A tryptophan on a helix of bacterial acylphosphatase is the landmark of this binding site, which extends onto a neighboring loop and strand. The binder is a nanobody. All structures are computed, and each outcome reflects how a structure prediction model scores the variant's interface, so nothing here is measured.

Target sequence: MAVKRAHLWIEGRVQGVFYRAWTRQMATGLGLKGWVKNLPDGRVEAVFEGPEEKVQEAIKHCWQGPPAARVTDIDIQWEEPEGDYKGFEIRYY

Starting nanobody: QLQLVESGGGLVQAGGSMRLSCAASRNTEWYVVGWHRQAPGKQRELVAKIVFTVTNYADSVKGRFTISRDNTKNTVYLQMNSLKVEDTAVYYCAARDVLTGAVYWGQGTQVTVSS

Predicted starting complex, target first:
Amino acid sequence: MAVKRAHLWIEGRVQGVFYRAWTRQMATGLGLKGWVKNLPDGRVEAVFEGPEEKVQEAIKHCWQGPPAARVTDIDIQWEEPEGDYKGFEIRYY
Amino acid sequence: QLQLVESGGGLVQAGGSMRLSCAASRNTEWYVVGWHRQAPGKQRELVAKIVFTVTNYADSVKGRFTISRDNTKNTVYLQMNSLKVEDTAVYYCAARDVLTGAVYWGQGTQVTVSS
């Protein structure tokens, strides 16, 4: 299984709806590493690193989001894995 | 690969209506499908997009344009009402894979709004 890194910028009603906490729980359950944070412009930014099929599964979940979220778009950039994450964390800047 | 073919463009008088179609070579359920336009001397701009059941519009077209998707025909539509001269542009259909981020473009269809 190839290790991959996906970098996401998530748009919509995604702040103030528990999106970051939900993302950490989902990613941890998939065994993924990386982080999630709110951006000043209202988007959520996330990085998932791990087996490609698990990263793709996380992306599918991000389109749904937690119940209160309304995702309108996700930009994705696939990147070279760094291998420097210990787990999945919420970043505050 | 996903192929997109636009149709329905042409000449229309201001205040009129027109519907554009974007026929895809396969189902677009897992794509963000959007209409973009490029007027002479201007940069290409997003007009409307749809992903699953969620729609978004540029401010300049809100209330006048409606994007819709018919998955049984692999086709996305742009209904354009109350057309203005400034809506004159080449309109492009684009689809972006929701998992990979890969983007596919159509060749465009000309819309000309005369006063």

Numbering runs sequentially along each chain and follows no antibody scheme. Initially, binder V32, V51, F52 and V98 surround that tryptophan, W63. Binder W30 rests on target K60, V54 on target T72, and L99 on target I59 and K60. Binder K49 and R96 form salt bridges to target D73, while the backbones of V98 and L99 hydrogen-bond to target W63 and W78, respectively. Each step mutates the reference, meaning the best design so far.

## Step 1: A102V

A102V in CDR3 leaves predicted binding about the same. Neither alanine nor the larger valine steadily touches the target, and the reference stays.

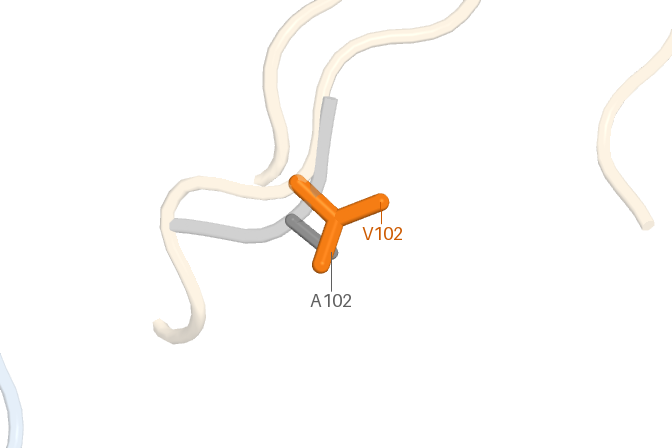
A102V, with the old side chain gray and the new orange; target residues, otherwise blue, are too distant to draw. Each close-up shows one of several predicted models, with close polar atoms joined by dashes; only those that persist from model to model count as bonds in the text.

## Step 2: T100I

T100I in CDR3 is computed to be neutral and is not kept. Threonine grazes target W78, and isoleucine only brushes target Q56 and W78, probably burying little of its extra hydrophobic surface.

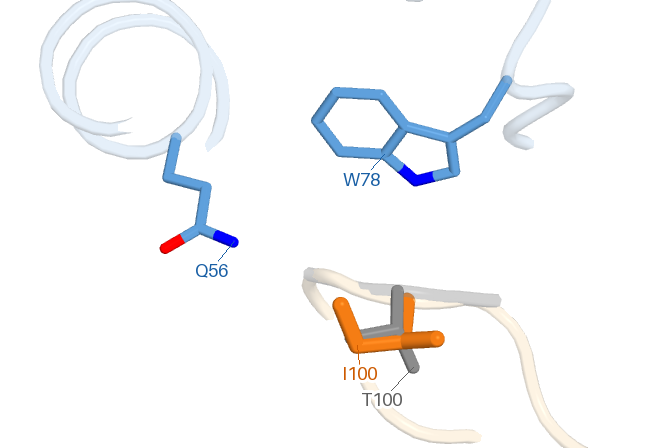
T100I beside target Q56 and W78.

## Step 3: T28V

T28V in CDR1 is level with the reference by the score. A methyl replaces a hydroxyl, but neither residue has a steady partner on the target. Threonine stays.

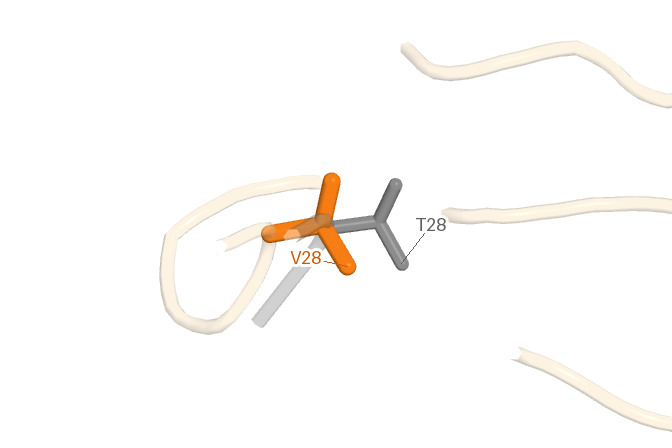
T28V, with no target residue nearby.

## Step 4: A102E

With A102E, predicted binding is essentially unchanged. Like alanine, glutamate makes no lasting contact, so its charge appears to matter little. It is set aside.

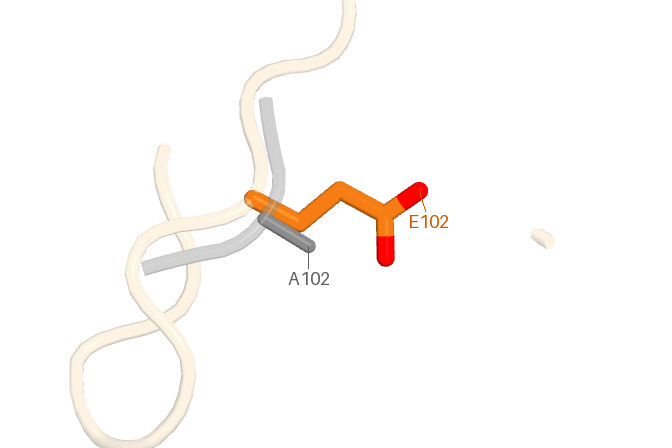
A102E, with no target residue in range.

## Step 5: V51Q, V54M, R96Y, T100Y

Together, V51Q and V54M in CDR2 and R96Y and T100Y in CDR3 are far inferior by the score. In the reference, V51 meets target W63, V54 meets target T72, R96 holds target D73 and the I74 backbone, and T100 skims target W78. The variant cannot be placed reliably. Losing a positive charge or putting an amide beside tryptophan could hurt, but no mutation can be singled out.

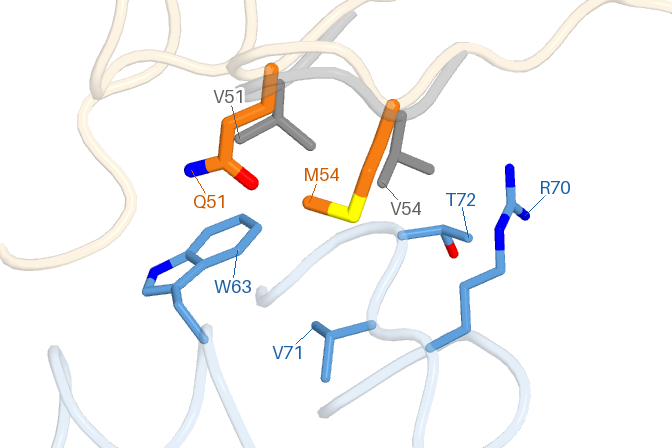
V54M and V51Q overlaid on the reference pose, near target W63, R70, V71 and T72.

## Step 6: V51I

V51I makes no appreciable difference to predicted binding. Isoleucine lies against target W63 as valine does, suggesting room for another aliphatic carbon. Binder L99 gains target Q56, while V98 loses its hydrogen bond. Valine stays.

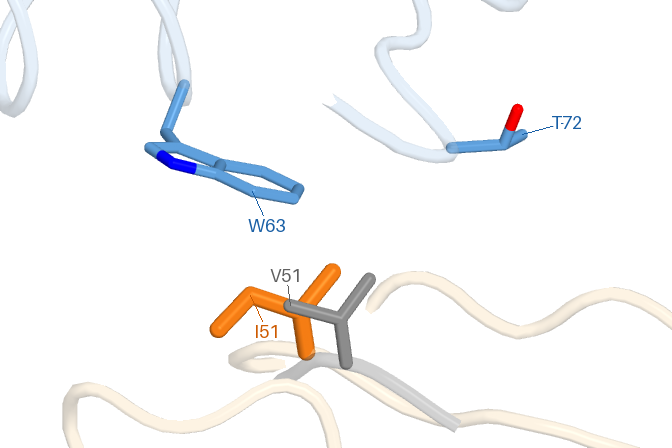
V51I with target W63 and T72.

## Step 7: N56Y

N56Y in CDR2 is far superior by the score and enters the reference. Asparagine skims target T72 and tyrosine merely skims target R70, so local contacts do not explain the gain.

Elsewhere, binder E29 forms a salt bridge to target K60, W30 reaches target Q56, and K49 trades target D73 for a hydrogen bond to the T72 backbone. Binder V98 releases target W63. The benefit may come from this broader resettling.

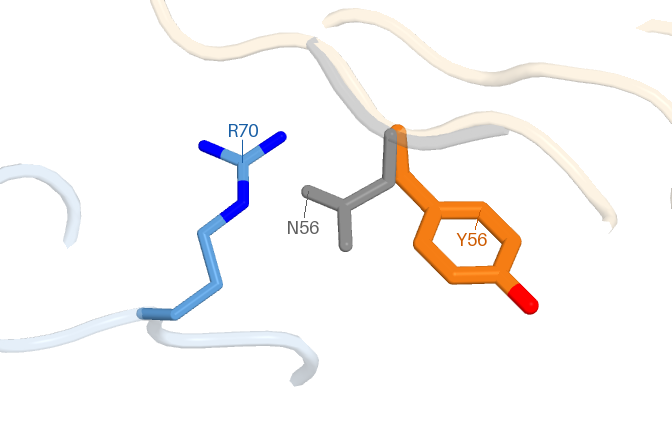
N56Y near target R70, with the old binder overlaid on the new pose.

## Step 8: A102V

On the new reference, A102V is again computed to be neutral. Both side chains lack steady target contacts, and alanine stays.

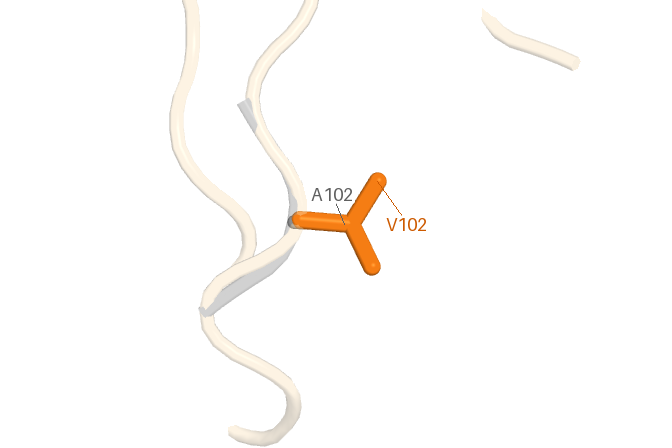
A102V, with no target residue close enough to show.

## Step 9: V51Y

V51Y makes predicted binding much weaker. Valine fits against target W63, whereas the tyrosine variant has no dependable pose. The ring is probably too bulky for a space that accepts valine or isoleucine.

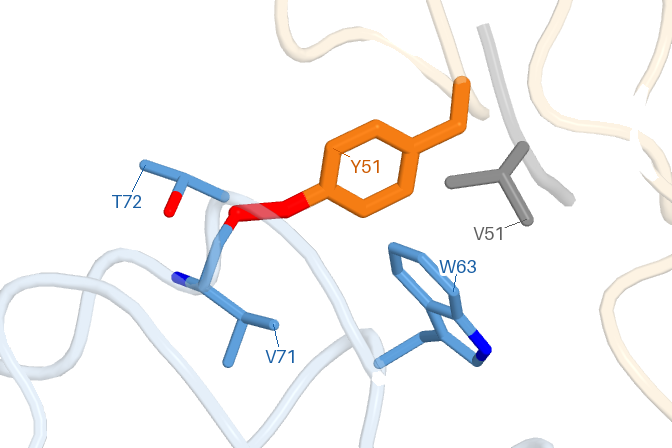
V51Y with target W63, V71 and T72.

## Step 10: V51F

V51F is computed to be strongly unfavorable. Phenylalanine still contacts target W63, and binder V54 joins it, but binder F52 loses that tryptophan and E29 loses target K60. Since phenylalanine lacks tyrosine's hydroxyl, ring bulk is the likelier problem in both variants. A residue can keep its own contact while disrupting a neighbor's.

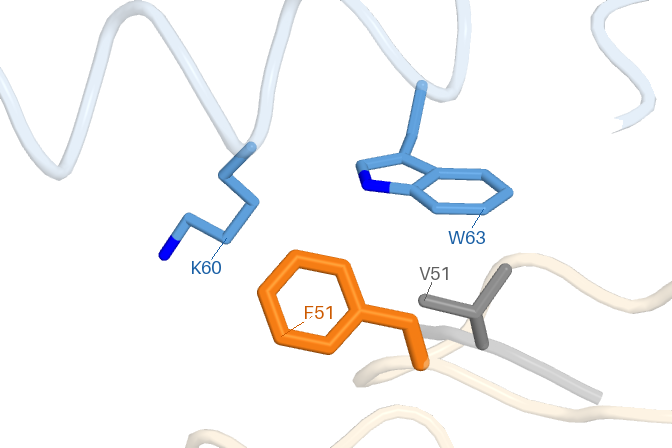
V51F with target K60 and W63.

## Step 11: Y56W

Y56W is far inferior to the reference by the score. Tyrosine's light touch on target R70 gives way to no steady contact. Binder E29 and F52 lose target K60, and W30 loses target Q56, although the K49 bridge to target D73 and the V98 hydrogen bond return. The larger ring may disfavor the seating adopted with tyrosine.

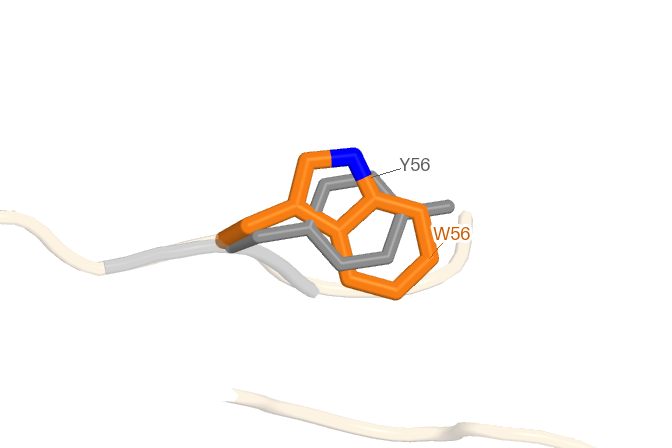
Y56W, with the old binder overlaid on the new pose and no target residue nearby.

## Step 12: E29K, F52Y, R96N, L99S

Predicted binding is much weaker with E29K, F52Y, R96N and L99S, which span all three CDRs. In the reference, E29 and R96 pair with target K60 and D73, F52 covers target K60 and W63, and L99 leans on target Q56. No trustworthy pose emerges for the variant. Charge reversal, charge loss and reduced hydrophobic packing are all plausible causes that this step cannot separate.

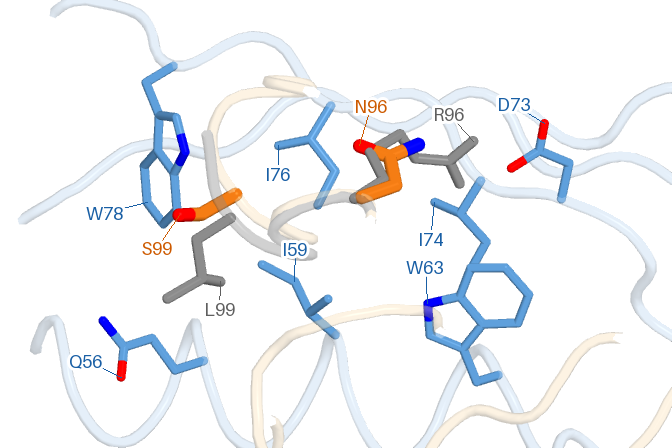
L99S and R96N overlaid on the reference pose, near target Q56, I59, W63, D73 and W78.

## Step 13: L99G

L99G in CDR3 is computed to be highly unfavorable. Leucine presses on target Q56 and hydrogen-bonds through its backbone to target W78, while glycine only grazes that area. Binder V98 regains target W63, but E29 and W30 lose target K60 and Q56, respectively. Removing the side chain probably leaves a gap and loosens the loop.

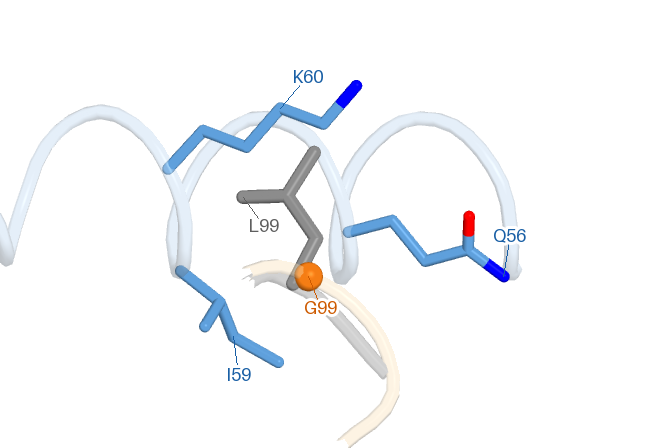
L99G near target Q56, I59 and K60, with the old binder overlaid on the new pose.

## Step 14: F52M

With F52M in CDR2, predicted binding is far weaker. Phenylalanine lies across target K60 and W63, whereas methionine meets target Q64 instead. Both are hydrophobic, which suggests that a flat ring is what suits the lysine chain and tryptophan.

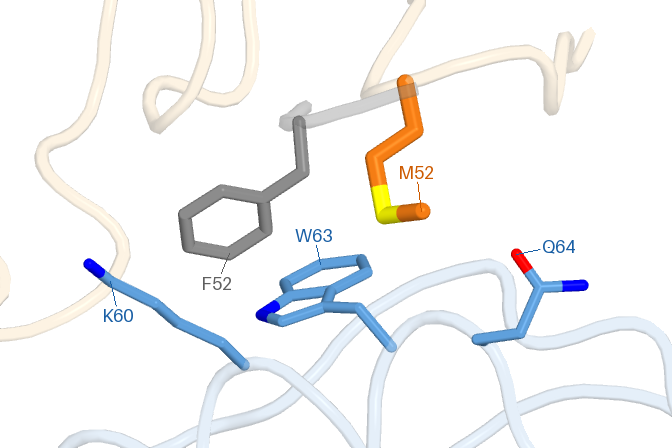
F52M with target K60, W63 and Q64.

## Step 15: D97A

D97A in CDR3 is superior by the score and joins N56Y in the reference. Neither aspartate nor alanine steadily contacts the target, yet binder Y56 now settles against target R70 and V71 and hydrogen-bonds to the V71 backbone. The effect appears indirect, and the contacts do not reveal how it arises.

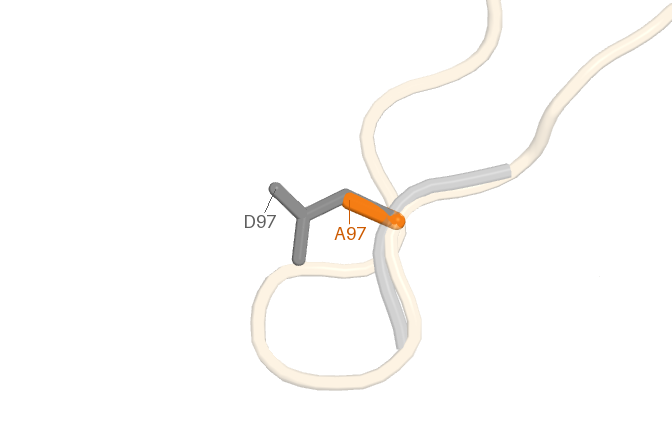
D97A, with no target residue within drawing distance.

## Step 16: F52W, T53A, Y56N, A102E

The combination of F52W, T53A, Y56N and A102E is computed to be favorable and becomes the reference. Binder W52 keeps phenylalanine's contacts with target K60 and W63, consistent with an aromatic preference. A53, like threonine, only brushes target Q64, and position 102 still has no steady partner.

The restored N56 lacks tyrosine's packing against target R70 and V71 but retains the V71 backbone hydrogen bond and the T72 contact. Binder V54 gains target W63, while W30 loses target K60 and L99 loses target I59. The gain belongs to the whole set.

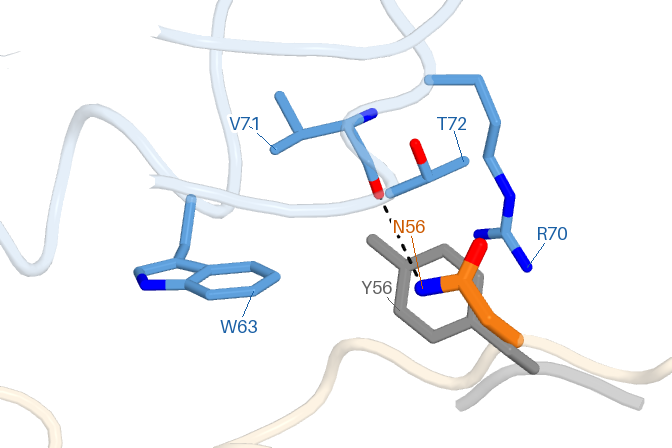
Y56N with target W63, R70, V71 and T72.

## The resulting design

The best design carries F52W, T53A, D97A and A102E, and its predicted binding is much stronger than the starting nanobody's.

Final sequence: QLQLVESGGGLVQAGGSMRLSCAASRNTEWYVVGWHRQAPGKQRELVAKIVWAVTNYADSVKGRFTISRDNTKNTVYLQMNSLKVEDTAVYYCAARAVLTGEVYWGQGTQVTVSS

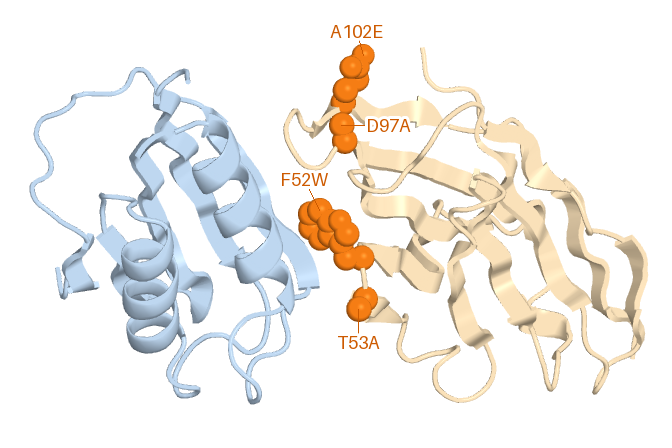
The final complex, with the target pale blue, the binder pale orange and side chains that differ from the start as orange spheres.

## What this target wants

The predictions favor a hydrophobic cradle around target W63, built from binder positions 32, 51, 52 and 54. Position 51 suits valine or isoleucine, while 52 suits an aromatic ring spanning target K60 and W63. Leucine at binder 99 is favored beside target Q56 and W78, with binder W30 also resting on Q56.

Along the target's loop and strand, the best model uses polar partners: binder K49 and R96 supply positive charge to target D73, though neither is tested alone, and asparagine at binder 56, like tyrosine before it, hydrogen-bonds to the target backbone.

The predictions argue against rings at binder 51, methionine at 52, tryptophan at 56 and glycine at 99. Single mutations at 28, 100 and 102 change little, but alanine is favored over aspartate at 97, so a position without direct contacts can still matter.